Editing a nanobody against a bacterial glyoxalase

The surface that the nanobody covered on this bacterial glyoxalase was a patch of beta strands and neighbouring loops, where methionine and aromatic side chains lay among acidic and basic ones.

The target sequence: MKIKKIAFIGIPVTDIPRARKFYEEVLGLPVADEMMGGKWIEYAMGDNTLAIANVGEQWTPSDQGTGAALEVKDFDEAIKHLKDQKVRFAAEPFETPCCHMAVVQDPDGNKLIIHKLKPENEKGVCK

The starting nanobody, a VHH of 113 residues: DVQLQASGGGSVQAGGSLRLSCVASQNVDDFNYTGWYRQVPGSQRERVALIFLGEKEYAGSVEGRFTISRDNAKNSIYLQMNNLKPEDSAVYYCRARDSDYYWGQGTQVTVSS

The two are predicted to dock like this:
């Protein structure tokens, strides 16, 4: 078996209109497509796709896992915006040798990592 | 490099039928998304039919008249269009996805009164 690439990242939600406000208005993600009568929404993320879906009991939200890591252009501006929007933080901002990170939650409790790679680590050496 | 070749367009009177075909250069079972779009000049492409995760969807304007299907043995995606109306006149495009999106070239459908 040879895996070619990640085709998309899926995030299960329980209330599509509520989730859309978070992903589209708070995070500012551009809608690329809607499927399954509006129960599956895809967002364009450059060459990648992030999806939210309400597709039944086999795939439900969890606050116990790690979701997508979203690279932001300006970490401090992103954190201020998220605080102003009263987004729940599962982990307040912290640093590693190579990056700035925080962990936030969507309205269903799914975790998202807010990530900014430090310029001095452009060669990708991280512990 | 995946290629999609759409065909089957033509001219038909209102109330008539046409069947569009889209032949893929790979097995259509490798697609998780197969659909048909249409475009009139000056407008954006409109999705009219889709198969996604084994489920079929249709635009409200074509529901009950159009049927999307696949034939894996022929690597083909079809759109059966019945009870055609003048407002169905457009260039029709097939679209498919494995991890990348692909478009077929358009096929013209013209429905006259």
């Amino acid at each position: 078996m040879k895996i070619k690439k990640i085709a998309f990242i899926g995030i299960p939600v329980t209330d599509i209109p509520r989730a859309r406000k978070f992903y589209e208005e708070v995070l500012g993600l551009p809608v690329a497509d809607e499927m399954m009568g509006g129960k599956w929404i895809e967002y364009a993320m450059g060459d990648n796709t992030l999806a939210i879906a309400n597709v039944g009991e086999q795939w439900t939200p969890s606050d116990q896992g790690t979701g997508a890591a979203l690279e932001v252009k300006d970490f401090d501006e992103a954190i201020k915006h998220l605080k102003d929007q009263k987004v729940r933080f599962a982990a307040e901002p912290f640093e590693t040798p190579c990056c700035h990170m925080a962990v936030v939650q969507d309205p269903d409790g799914n975790k998202l990592i807010i990530h900014k790679l430090k310029p001095e680590n452009e060669k990708g050496v991280c512990k | 490099d995946v290629q999609l070749q759409a065909s089957g367009g033509g001219s038909v009177q209102a109330g008539g039928s046409l069947r569009l075909s889209c032949v893929a250069s790979q097995n259509v079972d490798d697609f998780n998304y197969t659909g048909w779009y249409r475009q009139v000049p000056g407008s954006q492409r409109e999705r009219v039919a889709l198969i996604f995760l084994g489920e079929k969807e249709y635009a409200g304007s074509v529901e009950g008249r159009f049927t999307i299907s696949r034939d894996n043995a022929k690597n083909s995606i079809y759109l059966q269009m019945n009870n055609l109306k003048p407002e169905d006149s457009a260039v029709y495009y097939c679209r498919a996805r494995d991890s990348d999106y692909y478009w077929g070239q358009g096929t013209q459908v013209t429905v006259s009164s």

Residues were numbered sequentially along each chain, without an antibody scheme. All structures and effects on binding were computed by a model, and none was measured. Each design was made from the running best, initially the starting nanobody, and edits were carried forward only when they improved on it.

The first design carried Tyr101Ser in CDR3, where the tyrosine had formed a hydrogen bond with the target's Glu42. The edit was predicted to be neutral. Serine made no steady contact, and the bond between the binder's Tyr33 and the target's Asp33 also disappeared. In this pose, neither bond seemed to count for much.

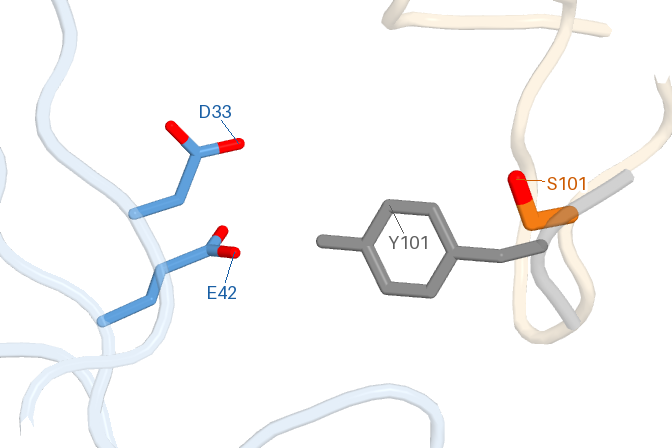
Tyr101Ser is shown with the target's Asp33 and Glu42, with the old side chain gray, the new one orange and target residues blue. Dashes in these pictures mark polar contacts in a single prediction; the text goes by what most predictions agree on, which may be fewer bonds.

Thr34Met changed a CDR1 residue that had no lasting contact with the target. This design scored about level with the running best, and threonine stayed. Methionine did not engage the target either, which probably explained the indifference.

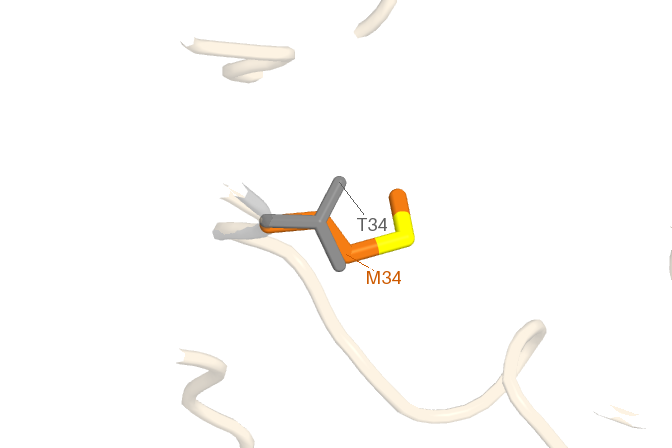
Thr34Met is shown with no target residue near enough to draw.

Glu57Leu/Ser99Gln altered two loops. In CDR2, Glu57 had rested against the target's Met35 and Met36 and hydrogen-bonded to the backbone of Met36 and Gly37; in CDR3, Ser99 had lain against the target's Lys5 and Ala7. The pair was computed to be highly unfavorable, and the model could no longer place the binder reliably. Leucine could not make glutamate's side-chain hydrogen bonds, and glutamine may have been too long for its site, but the two effects could not be separated.

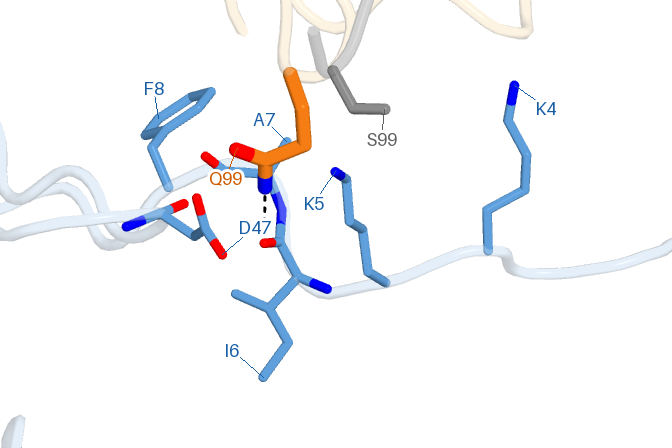
Ser99Gln is shown with the target's Lys4 through Phe8 and Asp47.

In Asn32Asp/Phe52Tyr, the CDR1 asparagine had only grazed the target's Phe8, whereas the CDR2 phenylalanine had nestled against the target's Met35, Met36 and Trp40. The design was far inferior by the score, with no dependable binding pose. A hydroxyl may have been costly to bury among those nonpolar groups, although the new charge at position 32 could also have been responsible.

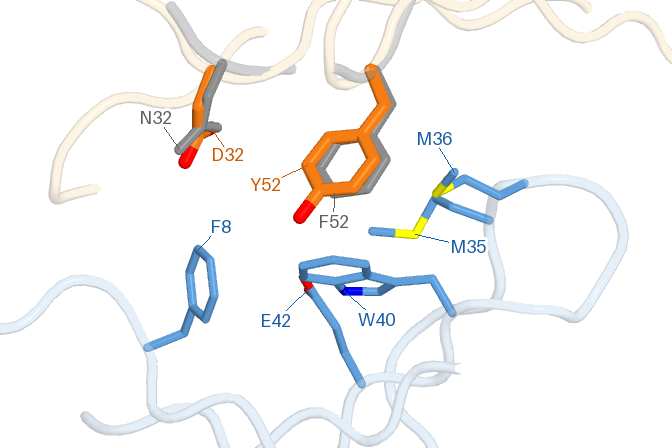
Asn32Asp/Phe52Tyr is shown with the target's Phe8, Met35, Met36, Trp40 and Glu42.

Asp100Tyr/Tyr101Leu replaced adjacent CDR3 residues, one in a salt bridge with the target's Lys5 and the other hydrogen-bonded to the target's Glu42. It scored plainly below the running best, and its placement was uncertain. Since serine had been tolerated at 101, losing the Glu42 bond seemed an insufficient explanation. Bulk at 100, the missing salt bridge or leucine's shape might each have contributed.

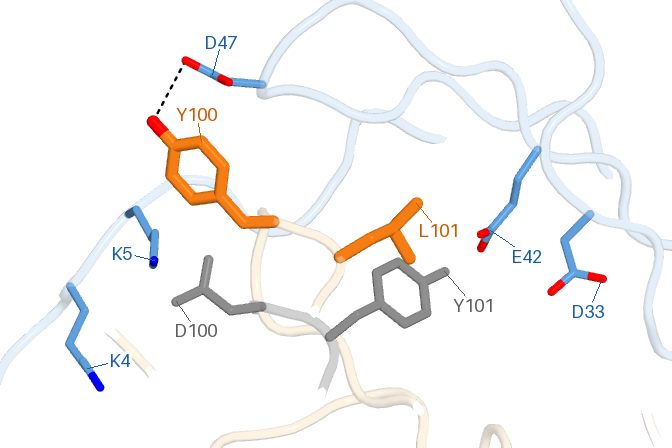
Asp100Tyr/Tyr101Leu is shown with the target's Lys4, Lys5, Asp33, Glu42 and Asp47.

Phe52Ile changed only the CDR2 ring that sat against the target's Met35, Met36 and Trp40. The edit was predicted to be strongly deleterious, and no convincing complex emerged. Isoleucine was also hydrophobic, so greasiness alone was evidently not enough. A flat ring probably fitted against the methionines and tryptophan in a way that a shorter, branched side chain could not.

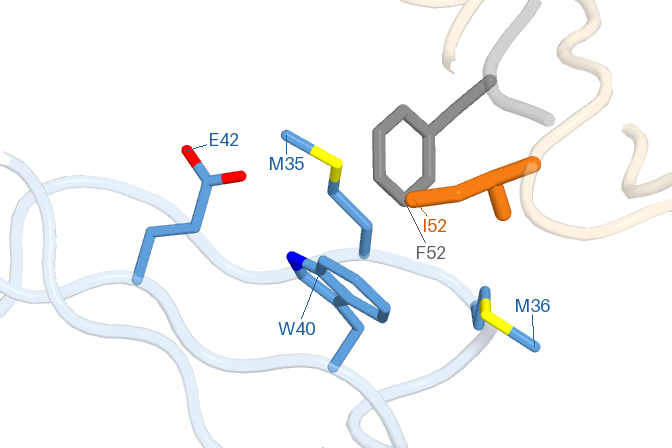
Phe52Ile is shown with the target's Met35, Met36, Trp40 and Glu42.

Asp100Gly removed the CDR3 side chain that had formed the salt bridge with the target's Lys5. This design scored far above the starting nanobody and became the running best. The pose shifted, and Gly100 made a backbone-to-backbone hydrogen bond with the target's Asp47. The binder's Asp30 gained a salt bridge to the target's Lys4, while its Tyr33 packed against the target's Asp33 and its framework Tyr37 hydrogen-bonded to that same aspartate. The binder's Leu50 lost touch with the target's Met35, as did its Ser99 with Ala7.

Glycine's small size and backbone freedom probably let CDR3 settle closer to the target, and removing a negative charge near Asp47 may have helped. Giving up one salt bridge had apparently allowed a better arrangement of the whole interface.

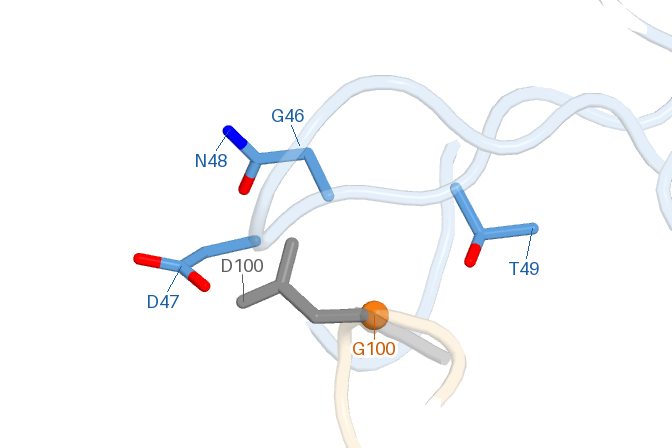
Asp100Gly is shown with the target's Gly46, Asp47, Asn48 and Thr49.

Tyr101Leu was then made on the Gly100 background, where the tyrosine packed against the target's Ala32 and Glu42 and still hydrogen-bonded to Glu42. The result was computed to be very unfavorable, and the binder had no trustworthy position. Leucine offered neither ring nor hydroxyl. The tyrosine seemed to matter more in the shifted pose, so the earlier tolerance of serine had been a poor guide here.

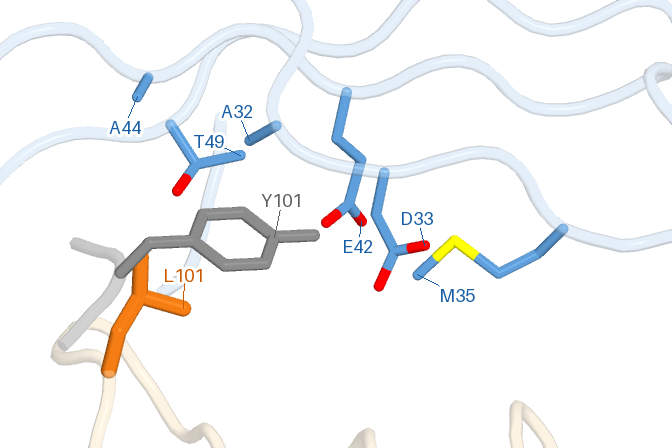
Tyr101Leu is shown with the target's Ala32, Asp33, Met35, Glu42, Ala44 and Thr49.

Ser99Leu replaced a CDR3 serine that now hydrogen-bonded to the backbone of the target's Ile6 and used its own backbone to bond with both the backbone and side chain of the target's Thr49. By the score, the design was greatly inferior, and the model settled on no clear pose. Leucine lacked the hydroxyl, and its bulk probably held the two backbones too far apart to pair.

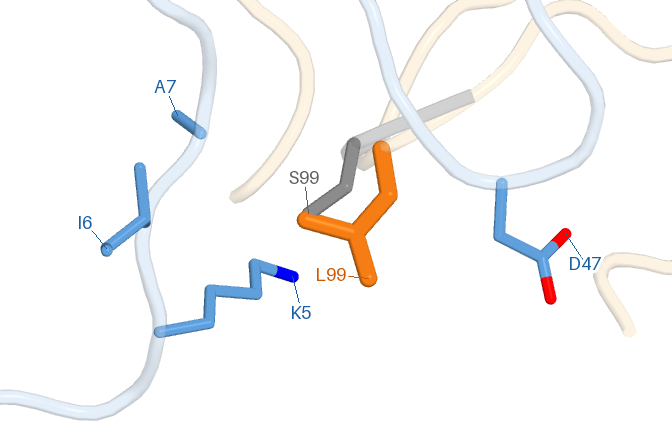
Ser99Leu is shown with the target's Lys5, Ile6, Ala7 and Asp47.

Arg97Leu/Tyr101Gln changed two CDR3 partners of the target's Glu42. Arg97 had formed a salt bridge with it, packed against it and the target's Thr49, and hydrogen-bonded to the backbone of the target's Ala7; Tyr101 had supplied its hydrogen bond and packing. The pair was predicted to be severely deleterious, leaving the pose unresolved. The glutamate had probably lost both a countercharge and an aromatic neighbour, though neither edit was tested alone.

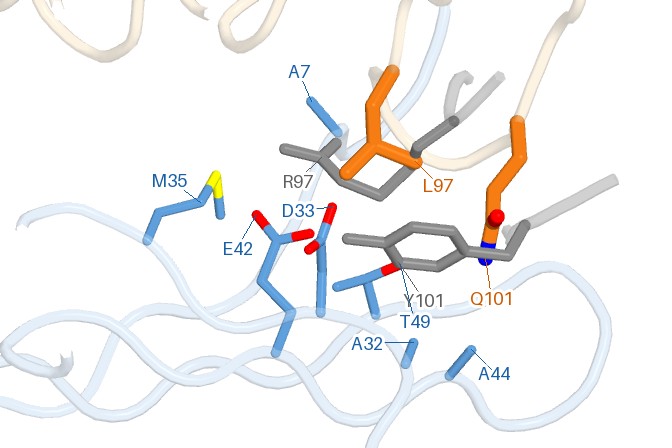
Arg97Leu/Tyr101Gln is shown with the target's Ala7, Ala32, Glu42, Ala44 and Thr49.

Ser99Leu/Tyr101Phe removed two CDR3 hydroxyls, from the serine bonded to the target's Ile6 and Thr49 and from the tyrosine beside the target's Ala32 and Glu42. It scored far below the running best and yielded no reliable complex. Ser99Leu had done as much by itself, so this design did not reveal whether phenylalanine could serve at 101.

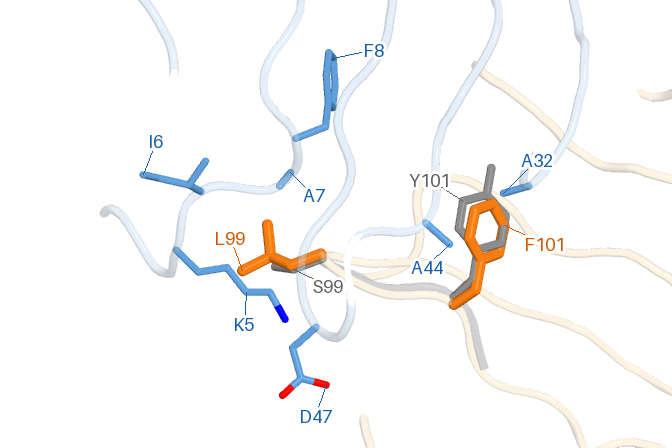
Ser99Leu/Tyr101Phe is shown with the target's Lys5 through Phe8, Ala32, Ala44 and Asp47.

Leu53Phe/Tyr58Ile lay in CDR2, where Leu53 had leaned on the target's Trp40 and Tyr58 had made no steady contact. The pair was predicted to be clearly beneficial, and both edits joined Gly100 in the running best. Phe53 reached the target's Phe8 as well as Trp40, while Ile58 stayed off the target. The binder's Leu50 regained the target's Met35, and its Phe52 added packing against Glu42. A ring bridging two target aromatics was a plausible source of the gain, but an indirect effect of Ile58 could not be excluded.

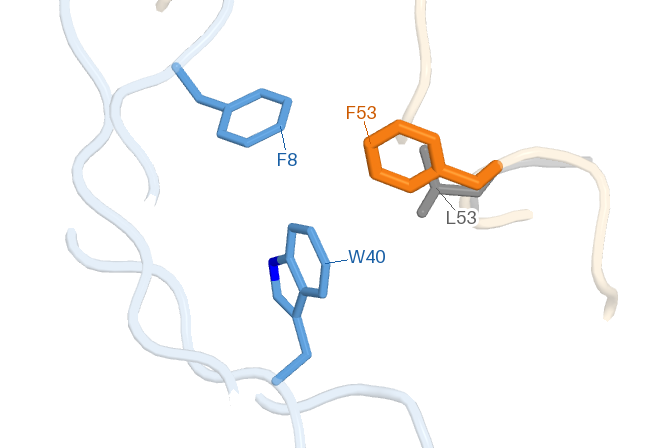
Leu53Phe is shown with the target's Phe8 and Trp40.

Arg97Ile replaced, on its own, the CDR3 arginine that engaged the target's Glu42, Thr49 and Ala7 backbone. The edit was computed to be strongly unfavorable, with no credible docking arrangement. Like leucine before it, isoleucine could supply neither a positive charge nor a side-chain hydrogen bond. This position probably needed arginine's reach and its charged tip.

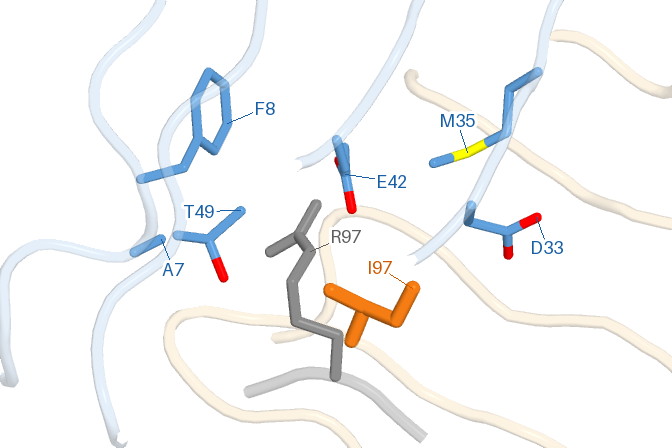
Arg97Ile is shown with the target's Ala7, Phe8, Asp33, Met35, Glu42 and Thr49.

Leu50Gly/Phe52Tyr changed two CDR2 residues that covered the target's Met35, with Phe52 also touching the target's Trp40 and Glu42. The design scored far lower than the running best, and its pose was again in doubt. Glycine may have left a gap over the methionine, and the added hydroxyl may have fitted poorly. Tyr52 had now appeared in two poorly scoring pairs, which was suggestive but did not isolate its effect.

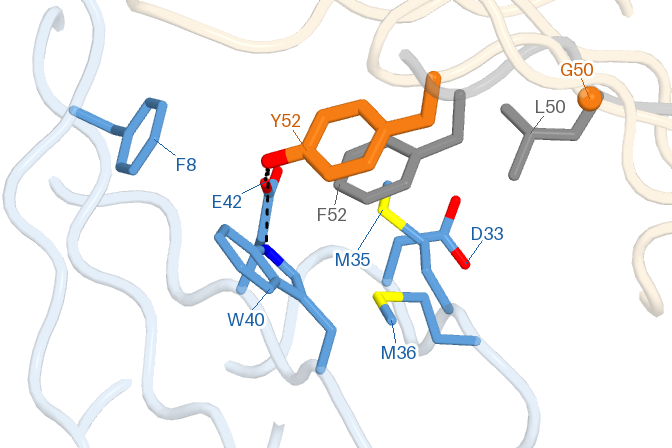
Leu50Gly/Phe52Tyr is shown with the target's Phe8, Asp33, Met35, Met36, Trp40 and Glu42.

Tyr101Asp put a carboxylate in place of the CDR3 ring that packed against the target's Ala32 and bonded to its Glu42. The edit was predicted to be highly deleterious. Asp101 held no steady contact, and the pose shifted. The binder's Asp30 lost the target's Lys4, its Tyr33 stopped packing against the target's Asp33, and its Tyr37 lost its bond to that residue. Contacts gained by the binder's Glu57 with the target's Gly37 backbone, and by its Ser99 with Lys5, did not compensate. As with leucine, the missing tyrosine probably undermined the pose, here perhaps compounded by repulsion from Glu42.

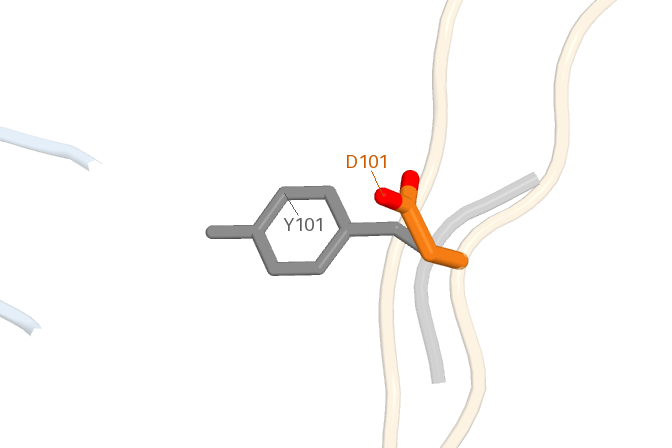
Tyr101Asp is shown with no target residue close enough to draw.

Phe53Trp enlarged the CDR2 ring that lay against the target's Phe8 and Trp40. The change was predicted to be neutral, so phenylalanine was retained. Tryptophan kept both partners, and the binder's Tyr101 gained the target's Ala44. However, packing was lost between the binder's Arg47, Leu50 and Phe52 and the target's Asp33, Met35 and Glu42, respectively. The site seemed to accept either ring, with no net reward for extra size.

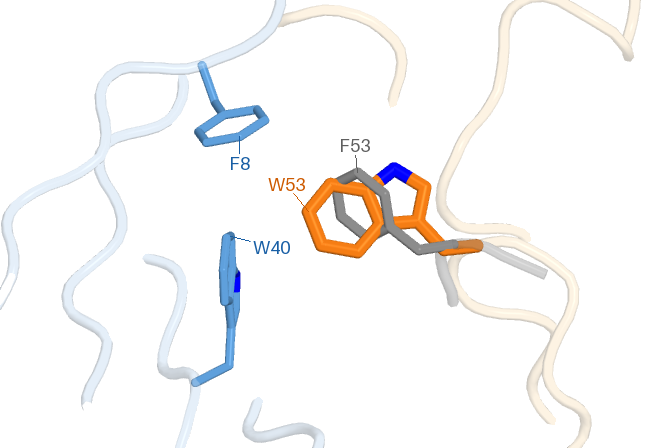
Phe53Trp is shown with the target's Phe8 and Trp40.

Phe53Leu/Gly100Asp restored two starting residues, replacing the CDR2 ring on the target's Phe8 and Trp40 and the CDR3 glycine bonded to the target's Asp47. The design was markedly inferior by the score. Leu53 touched only Trp40, Asp100 recovered its salt bridge with the target's Lys5, and the pose shifted. Several starting contacts returned, while the binder's Asp30 and Tyr37 lost their bonds to the target's Lys4 and Asp33. This agreed with the earlier effect of glycine at 100, although the share due to position 53 remained unknown.

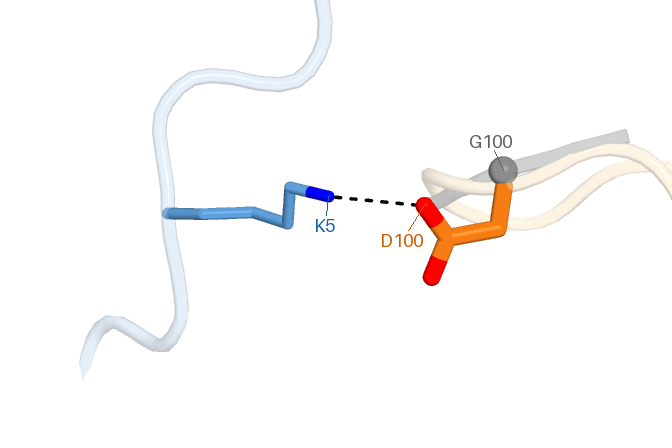
Gly100Asp is shown with the target's Lys5.

The best design overall was Leu53Phe/Tyr58Ile/Asp100Gly. It scored far above the starting nanobody, and its predicted interface was moderately confident.

Its sequence: DVQLQASGGGSVQAGGSLRLSCVASQNVDDFNYTGWYRQVPGSQRERVALIFFGEKEIAGSVEGRFTISRDNAKNSIYLQMNNLKPEDSAVYYCRARDSGYYWGQGTQVTVSS

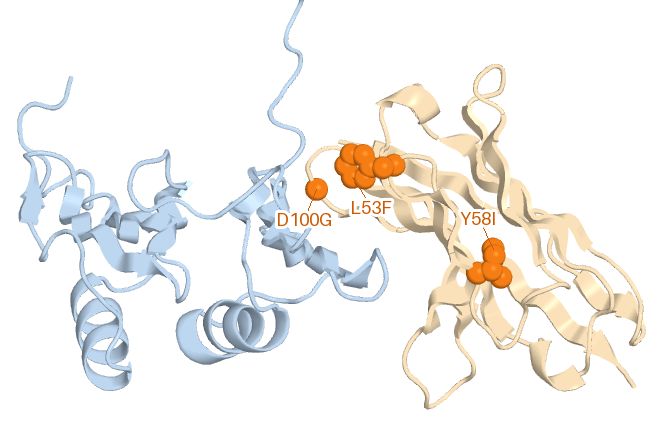
The final complex is shown with the target pale blue, the binder pale orange and the side chains that differ from the start as orange spheres.

Against this target, the predictions favored a binder with aromatic rings in CDR2: phenylalanine at 52 over the target's Met35 and Trp40, and phenylalanine or tryptophan at 53 against Phe8 and Trp40. In CDR3, they favored Arg97 and Tyr101 around the target's Glu42, with a small polar Ser99 and a flexible Gly100 bonding to the target's backbone at Ile6, Thr49 and Asp47.

Other modelled contacts were never tested by single edits. The binder's Tyr33, Tyr37 and Arg47 surrounded the target's Asp33, and its Asp30 and Asp98 paired with the target's Lys4 and Lys5. Its Leu50 covered the target's Met35, while its Glu57 and Arg95 bonded to the target's backbone at Met36 and Ala32.

The predictions argued against isoleucine at binder positions 52 and 97, leucine at 99, aspartate at 100 despite its salt bridge, and leucine or aspartate at 101 once Gly100 was present. Overall, they favored flat rings on the target's hydrophobic patch, complementary partners for its charges, and small residues where the two backbones met.